Biochemist: The target is N-(5'-phosphoribosyl)anthranilate isomerase from Rhodobacterales: MRLDRKAILSPCQTQWLDQVFSARAVAKGGVVRRAVRDTERMVGRAILASEVRRCGFHMVECGGQFIVICNDGEVQIVV

The starting antibody Fv is: VH: EVQLVQSGAEVKKPGESLKISCKASGYTFTKHWIGWVRQMPGKGLEWMGIIRPANLNARYSPSFQGQVTISADKSISTAYLQWSSLKASDTAMYYCARLKPPAPENNYWGQGTLVTVSS VL: DIQMTQSPSSLSASVGDRVTITCQASQDVEIFLNWYQQKPGKAPKLLIYDADNLETGVPSRFSGSGSGTDFTLTISSLQPEDIATYYCQQILSIYKQTFGQGTKVEIK

Predicted structure:
């Protein structure tokens, strides 16, 4: 069964996804923030989550934002 | 242009140490991963492990955990594969390759380093 | 570990033939499967990424299909320069990659 995510990505959507992973935080092992609304409009959460998982990173949703933690360490919610 | 240039062929004896290199150019070294692949004579490709130059953390295939060390030097954009004590069974071609998520347009492999271990 | 099994291990075909190589994963790998071509004495060359995307500069006679556990590489009309060994590779996680054992393609 084929996933549909590639069939629906325009050059603009592909560039958006590439920029998430091109951010300086990715190079330094930090944090990338993206609005949930923008993510759902551009590529959808499933596509972003799949790539985040493939890289061994983490993604959480908080206050209308997706927060991508470009670090493969264990995540613990302190508060 | 992206290039991965590997160190030259090695002829070694069992028990000797070895460190081979993979020098990257044409891109920001810390934005991507470098993987290592072994190919024994006449055999298929085997994934050995990967390093993230951004944090220098390496992960290994279970078959290679404890058998080799993968490392990198960010100041010269170079990744390394290292043995403390070579065995005859380490005779193989070793490739480095760049992995770039989410854009799998990466088609960059080093030219390979032939390692021959014989008594 | 995810095991990747290719079929056939080798094949021999005539120029112009349609060639089909399959790759079966022991677990669901979604679409995260690549195909490589390797000619003797050369590094592998990426042909297809993420199941069905043709890499830049790769002839259109190559195509990929599948998802989950069953994947196919197709050469619509075999050419003499396609003599090589072909490998699938799963990258469901970049930290746990696996290659198939390879399929050697020869001309009759």
């Amino acid at each position: 069964m084929r996933l549909d995510r590639k069939a629906i990505l325009s050059p603009c959507q592909t560039q958006w996804l590439d920029q998430v992973f091109s951010a300086r935080a990715v190079a330094k092992g930090g944090v990338v923030r993206r609005a949930v609304r923008d993510t759902e409009r551009m590529v959808g959460r499933a596509i972003l989550a799949s790539e985040v998982r493939r890289c061994g990173f983490h993604m959480v949703e908080c206050g209308g934002q997706f927060i991508v933690i470009c670090n493969d360490g264990e995540v613990q919610i302190v508060v | 242009e992206v290039q991965l240039v590997q160190s030259g062929a090695e002829v070694k004896k069992p028990g000797e140490s070895l460190k081979i290199s993979c020098k990257a150019s044409g891109y920001t070294f810390t934005k991507h991963w470098i993987g290592w692949v072994r190919q024994m004579p006449g055999k298929g490709l085997e994934w050995m492990g990967i390093i993230r130059p951004a944090n220098l953390n390496a992960r290994y295939s279970p078959s290679f955990q404890g058998q080799v060390t993968i490392s990198a030097d960010k100041s010269i954009s170079t990744a390394y594969l290292q043995w403390s004590s070579l065995k005859a069974s380490d005779t193989a071609m070793y490739y480095c390759a760049r992995l770039k998520p989410p854009a799998p347009e990466n088609n960059y492999w080093g030219q390979g380093t032939l390692v021959t271990v014989s008594s | 570990d995810i095991q990747m099994t290719q079929s056939p291990s080798s094949l021999s075909a005539s120029v112009g033939d349609r060639v089909t190589i399959t790759c079966q994963a022991s677990q669901d790998v979604e679409i995260f499967l690549n195909w490589y071509q390797q000619k003797p004495g050369k590094a592998p060359k990426l042909l297809i990424y993420d199941a069905d995307n043709l890499e830049t500069g790769v002839p259109s006679r190559f195509s990929g299909s599948g998802s989950g556990t069953d994947f196919t590489l197709t050469i619509s009309s075999l050419q003499p320069e396609d003599i090589a060994t072909y490998y699938c590779q799963q990258i469901l996680s970049i930290y746990k990659q696996t290659f198939g054992q390879g399929t050697k393609v020869e001309i009759k």

Structural biologist: None of these binders has been made or assayed, so every structure and outcome is a prediction.

Biochemist: Numbering sequentially along each chain, what does VL Tyr95Ile do?

Structural biologist: The tyrosine only brushes target Cys55, Gly56 and Asp72. Predicted affinity is lower with isoleucine, so the starting design remains the parent sequence. The mutant has no reliable docking arrangement, but perhaps a shorter side chain without a hydroxyl serves this partly polar patch poorly.

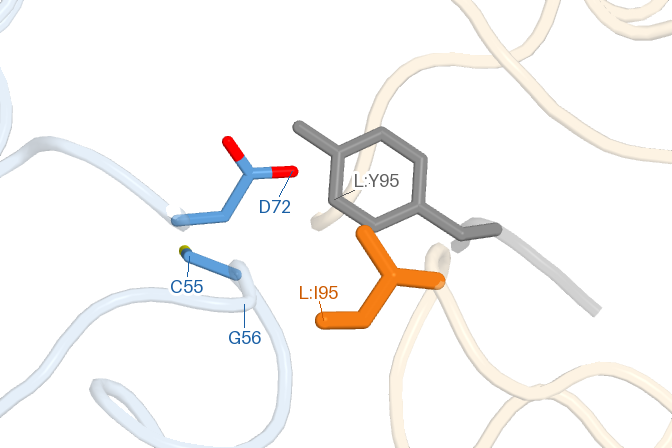
VL Tyr95Ile beside target Cys55, Gly56 and Asp72, with the old side chain gray, the new one orange and target residues blue. These views use one predicted model apiece and draw its polar contacts as dashes; the text counts only contacts that most of the models share.

Biochemist: What about VH Arg59His with VL Phe32Trp?

Structural biologist: The arginine forms a salt bridge with target Asp72, and the phenylalanine rests against target Ser50 and Arg54. The modelled interface deteriorates, and the binder's placement becomes uncertain. Losing the charge pair or crowding in a larger ring could be responsible.

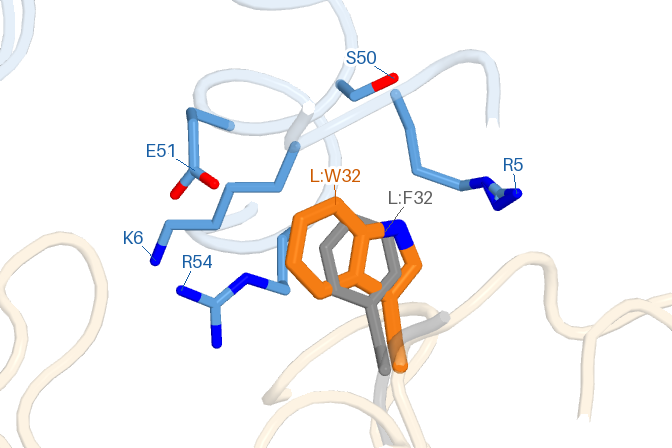
VL Phe32Trp near target Ser50, Glu51 and Arg54.

Biochemist: And VH Pro101Ser with VL Asp52Thr?

Structural biologist: The proline lies against target Cys55, while the aspartate has no lasting contact. Predicted affinity is about the same, and neither mutation is kept. Neither new residue engages the target steadily, so that proline contact seems dispensable.

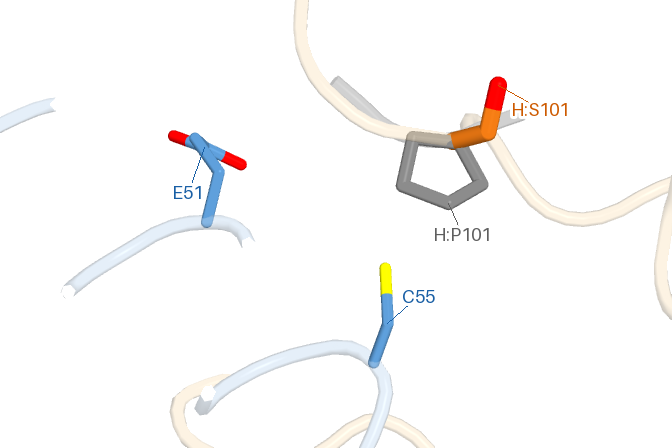
VH Pro101Ser with target Glu51 and Cys55.

Biochemist: How does VH Asn55Phe fare?

Structural biologist: This CDR-H2 asparagine grazes target Asp72. The modelled interface holds level, and the parent sequence stays. The ring settles against target Gly29 and Asn71, but a glycine and a polar amide probably offer it little hydrophobic surface to bury.

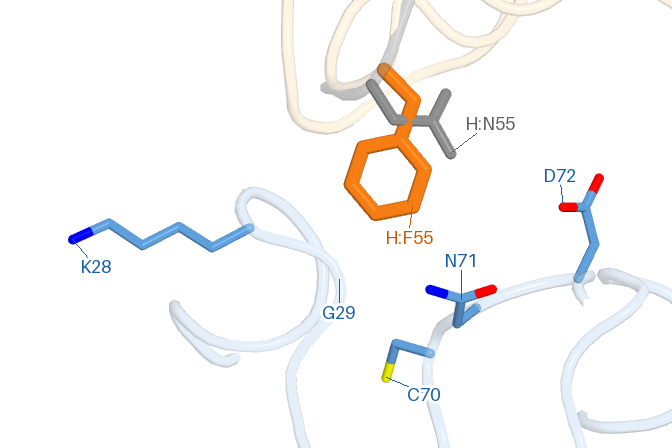
VH Asn55Phe near target Gly29, Asn71 and Asp72.

Biochemist: What happens with VH Trp33Tyr and VL Ile94Leu?

Structural biologist: The tryptophan covers target Cys55 and Phe57. The isoleucine touches target Arg54 and Cys55, and its backbone hydrogen-bonds to that of Arg54. Predicted affinity is much lower, with no dependable bound structure. A smaller ring or shifted branching might disturb the fit around Cys55, but this mutant cannot separate them.

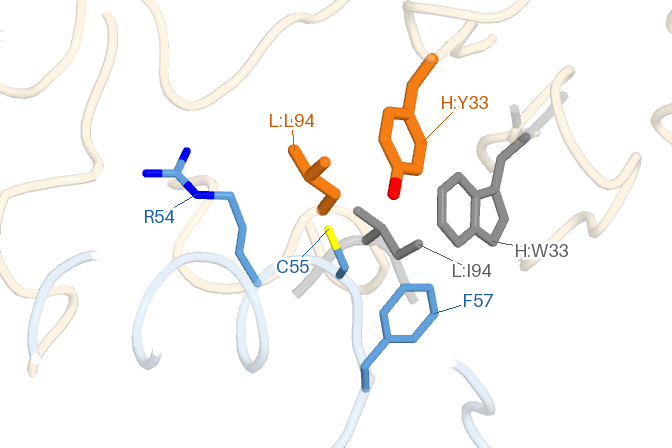
VL Ile94Leu and VH Trp33Tyr around target Arg54, Cys55 and Phe57.

Biochemist: And VH Arg52Lys with VL Ile31Thr?

Structural biologist: The arginine hydrogen-bonds to the target backbone at Val26 and Cys70 and leans on Phe57. The isoleucine meets target Leu3, Arg5 and Lys6. The modelled interface deteriorates sharply, leaving no trustworthy contacts to inspect. Lysine may fail to bridge backbone groups as a guanidinium does, and threonine offers less nonpolar surface.

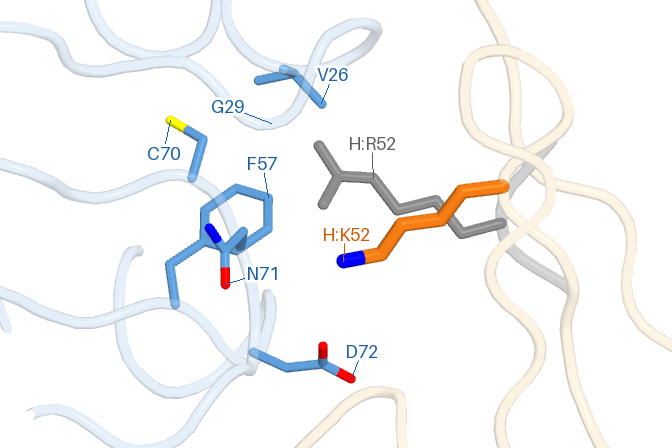
VH Arg52Lys among target Val26, Phe57 and Cys70.

Biochemist: What if VH Trp33Tyr comes with VL Asp52Thr?

Structural biologist: Again the tryptophan starts on target Cys55 and Phe57, and the aspartate has no stable partner. Predicted affinity is essentially unchanged, so neither is adopted. The tyrosine hydrogen-bonds to the backbone of target Cys55, and the VL Ile91 backbone gains a bond to target Arg54. Since tyrosine is tolerated here, its earlier pairing probably suffers from VL Ile94Leu, alone or in combination.

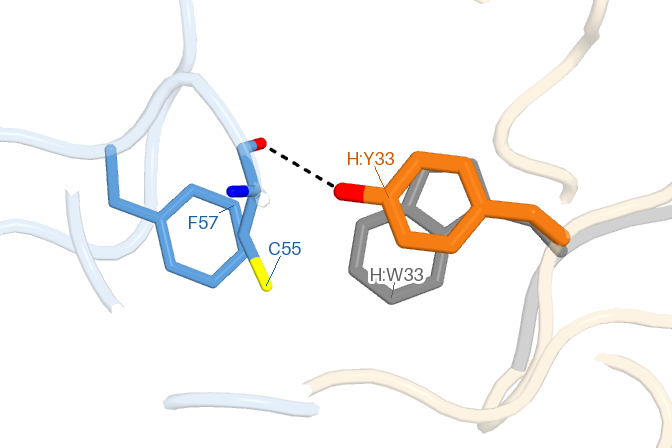
VH Trp33Tyr beside target Cys55 and Phe57.

Biochemist: What do VL Asp28Ser and VL Leu92Tyr do together?

Structural biologist: The aspartate makes no persistent contact, and the leucine just reaches target Arg54. The modelled interface improves, and both mutations enter the parent sequence. The tyrosine lies along target Arg53 and hydrogen-bonds to it through its own backbone, while the serine skims target Arg2 and Asp4. VL Glu30 gains contacts with target Leu3 and Ser50, although VH Lys31 loses its bond to target Ser22 and VH Pro102 leaves target Asp18. An aromatic ring against arginine is a plausible gain, but so is removing an acid near Asp4.

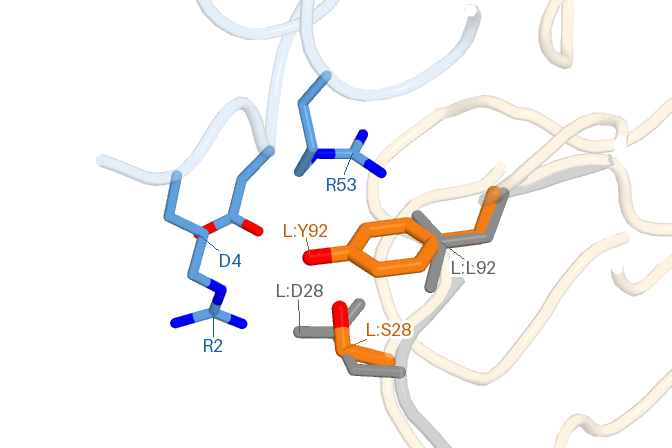
VL Leu92Tyr and VL Asp28Ser with target Arg2, Asp4 and Arg53.

Biochemist: How about VL Phe32Gln with VL Tyr92Val?

Structural biologist: The phenylalanine contacts target Ser50 and Arg54, and the tyrosine holds target Arg53. Predicted affinity is far lower. No convincing complex emerges, but removing both rings plausibly strips away the flat surfaces that suit this helix's arginines.

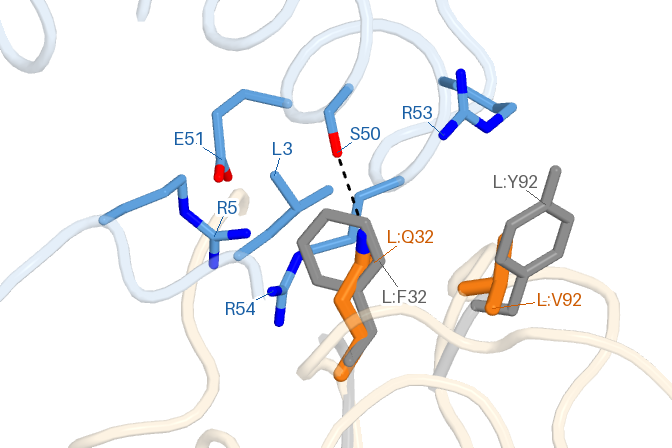
VL Phe32Gln and VL Tyr92Val near target Ser50, Arg53 and Arg54.

Biochemist: And VL Ile91Glu with VL Ser93Trp?

Structural biologist: The isoleucine sits against target Arg54, and the serine lightly touches target Arg53 and Arg54. Here the modelled interface deteriorates. The glutamate's backbone bonds to Arg54 and the tryptophan meets Arg53, but VL Asp50 loses its salt bridge to Arg54. Target Asp72 also trades a hydrogen bond from VH Asn55 for a salt bridge with VH Arg59. Disruption around Arg54 may outweigh the gains.

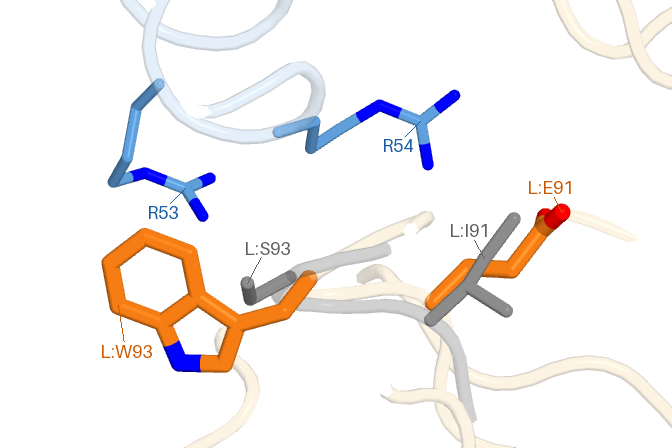
VL Ser93Trp and VL Ile91Glu beside target Arg53 and Arg54.

Biochemist: What comes of VH Lys31Arg with VL Asp52Thr?

Structural biologist: The lysine now rests on target Ala23, and the aspartate still lacks a steady partner. Predicted affinity is higher, making this the parent sequence. The arginine brushes target Ser22, Val26 and Ala27, while the threonine stays unengaged. VH Pro102 regains target Asp18 and VL Phe32 adds target Glu51, though VL Glu30 loses target Arg2. Earlier mutants carrying this threonine are neutral, which hints at the arginine, but its light contacts do not clearly explain the gain.

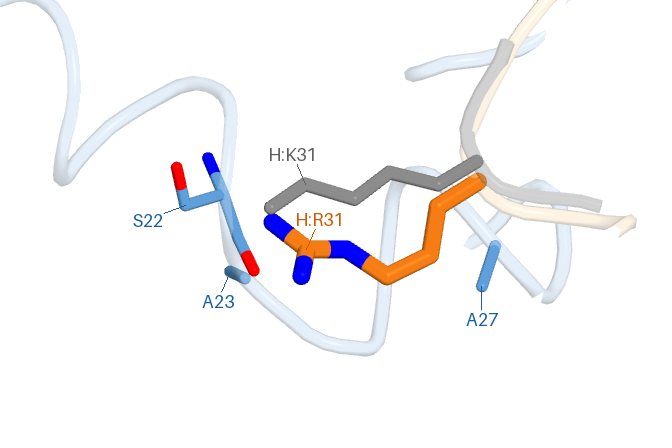
VH Lys31Arg with target Ser22, Ala23 and Ala27.

Biochemist: What about VH Thr30Asn and VH Pro101Val?

Structural biologist: The threonine grazes target Val26 and Ala27, and the proline touches target Cys55. Predicted affinity hardly moves, so both are left behind. The asparagine meets Ala27, and the valine reaches target Phe21 as well as Cys55. Nearby residues gain contacts, but losses include VH Trp33 on Cys55 and VH Pro102 on target Leu17, so the changes may cancel.

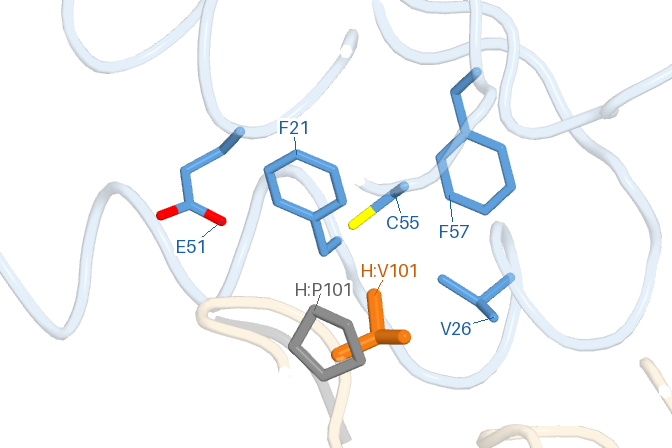
VH Pro101Val near target Phe21, Cys55 and Phe57.

Biochemist: And VH Arg59Gly with VL Phe32Tyr?

Structural biologist: The arginine pairs with target Asp72, and the phenylalanine nestles among target Ser50, Glu51 and Arg54. The modelled interface deteriorates severely, with no well-defined binding position. Glycine cannot make the salt bridge, and the added hydroxyl may not fit. As before, these positions change together, so the cause is unresolved.

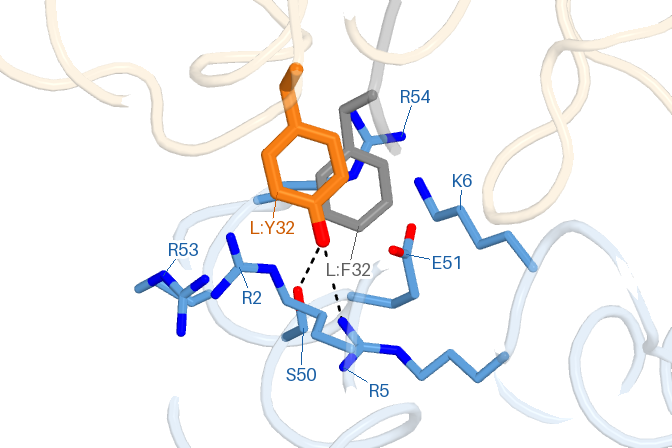
VL Phe32Tyr among target Ser50, Glu51 and Arg54.

Biochemist: How do VL Thr52Tyr and VL Tyr95Thr fare?

Structural biologist: VL Thr52 has no regular contact, whereas VL Tyr95 now lies against target Asp72 and hydrogen-bonds to it. The mutant's predicted affinity is lower. Neither replacement holds on to the target, and VH Pro102 loses target Asp18. Given the earlier isoleucine result, losing the tyrosine's reach at VL position 95 is the likelier cause.

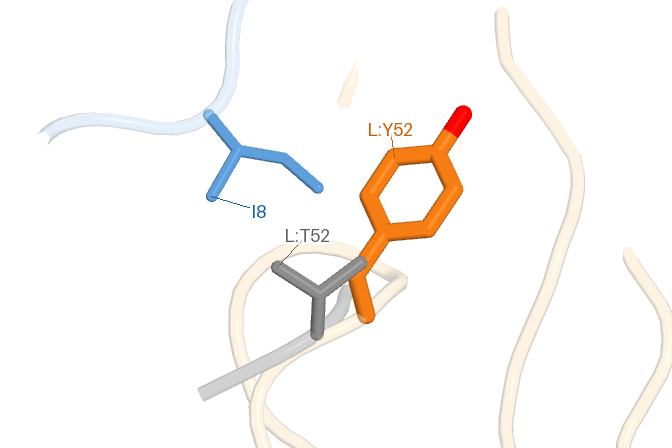
VL Thr52Tyr with target Ile8.

Biochemist: What does VL Ile31Trp do?

Structural biologist: The isoleucine contacts target Arg5 and Lys6. The modelled interface improves, and tryptophan joins the parent sequence. Its indole spans target Leu3, Asp4 and Arg5 in the N-terminal loop and Ile47 and Ser50 in a helix. This lone mutation probably helps by filling space between those segments that isoleucine cannot cover.

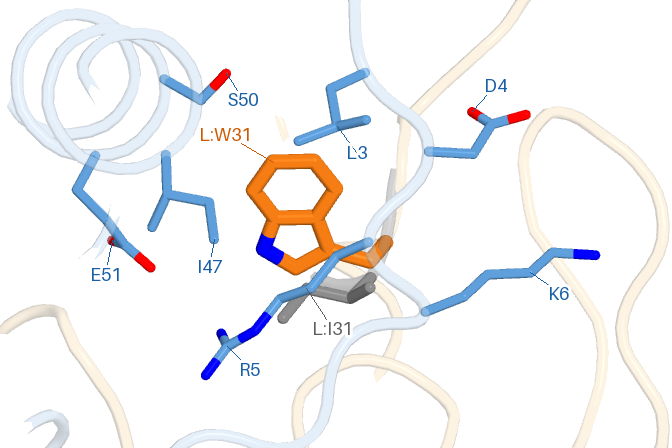
VL Ile31Trp among target Leu3, Asp4, Arg5, Ile47 and Ser50.

Biochemist: And VL Asp50Met?

Structural biologist: The aspartate forms a salt bridge with target Arg54 but sits close to the like charge of target Glu51. Predicted affinity is lower without it. Methionine touches target Leu9 instead, which suggests that the salt bridge is worth more than this contact and any relief from repulsion.

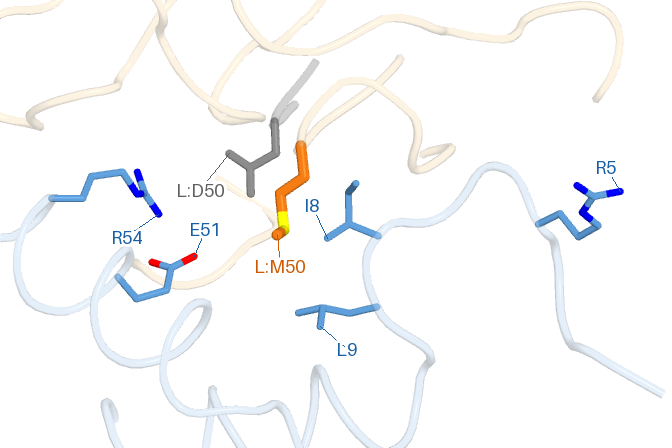
VL Asp50Met near target Leu9, Glu51 and Arg54.

Biochemist: What happens with VL Phe32Gln and VL Tyr92Ile?

Structural biologist: The phenylalanine covers target Ser50, Glu51 and Arg54, while the tyrosine engages target Arg53. The modelled interface deteriorates. Glutamine keeps only Arg54, and isoleucine merely skims that residue, although VH Pro101 gains target Phe21. Again, at least one of these rings appears important for covering the helix.

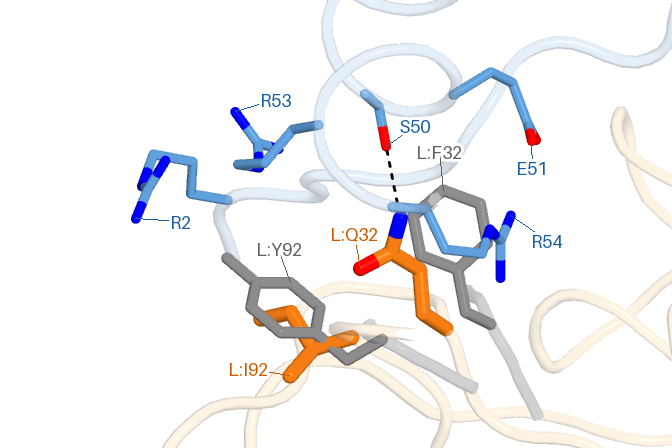
VL Phe32Gln and VL Tyr92Ile beside target Ser50, Glu51, Arg53 and Arg54.

Biochemist: And VH Asn57Tyr with VL Trp31Asp?

Structural biologist: The asparagine has a glancing contact with target Asp72, and the tryptophan links the target's N-terminal loop to Ile47 and Ser50. Predicted affinity is much lower, and the bound arrangement is uncertain. Aspartate would give up broad packing and put an acid near target Asp4, though the tyrosine may contribute too.

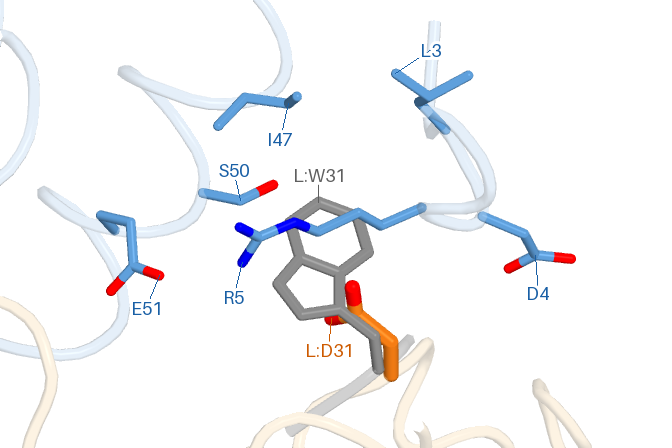
VL Trp31Asp laid onto the parent sequence's pose, with target Leu3, Asp4, Arg5, Ile47 and Ser50.

Biochemist: Which design comes out best overall?

Structural biologist: The one carrying VH Lys31Arg with VL Asp28Ser, Ile31Trp, Asp52Thr and Leu92Tyr. Its predicted affinity is much higher than the starting design's, with moderate confidence in the modelled interface. Its sequence is: VH: EVQLVQSGAEVKKPGESLKISCKASGYTFTRHWIGWVRQMPGKGLEWMGIIRPANLNARYSPSFQGQVTISADKSISTAYLQWSSLKASDTAMYYCARLKPPAPENNYWGQGTLVTVSS VL: DIQMTQSPSSLSASVGDRVTITCQASQSVEWFLNWYQQKPGKAPKLLIYDATNLETGVPSRFSGSGSGTDFTLTISSLQPEDIATYYCQQIYSIYKQTFGQGTKVEIK

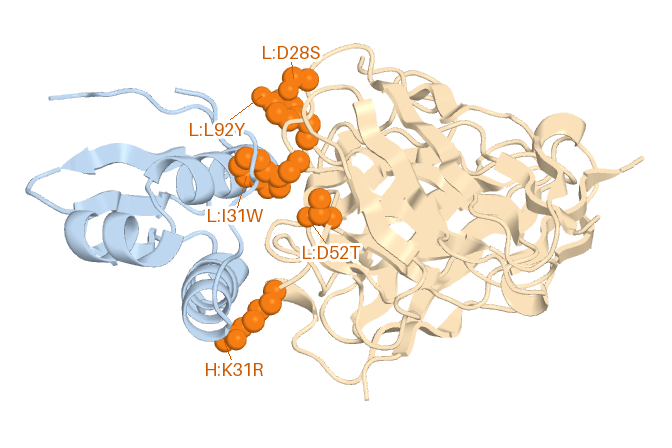
The whole final complex, with the target pale blue, the binder pale orange and side chains that differ from the start as orange spheres.

Biochemist: So what does this target want from a binder?

Structural biologist: The predictions favor aromatic coverage of the target helix from Ile47 to Cys55: tryptophan at VL 31, reaching across to the N-terminal loop, phenylalanine at VL 32 and tyrosine at VL 92. Acids complement that helix's arginines, with VL Glu30 on target Arg53 and VL Asp50 on target Arg54, where VL Ile91 and Ile94 also pack.

Beyond the helix, the favored design keeps VL Tyr95 bonded to target Asp72, VH Arg52 bridging the target backbone, an aromatic at VH 33 beside target Cys55, VH Arg31 at target Ser22, and VH Pro102 against target Leu17 and Phe21. VH 30, 55 and 101 seem more tolerant.

The predictions argue against trading the VL rings for smaller side chains or giving up the salt bridge to target Arg54. Even conservative swaps at VL 32, VL 94 and VH 52 deserve caution, though that evidence comes from paired mutations.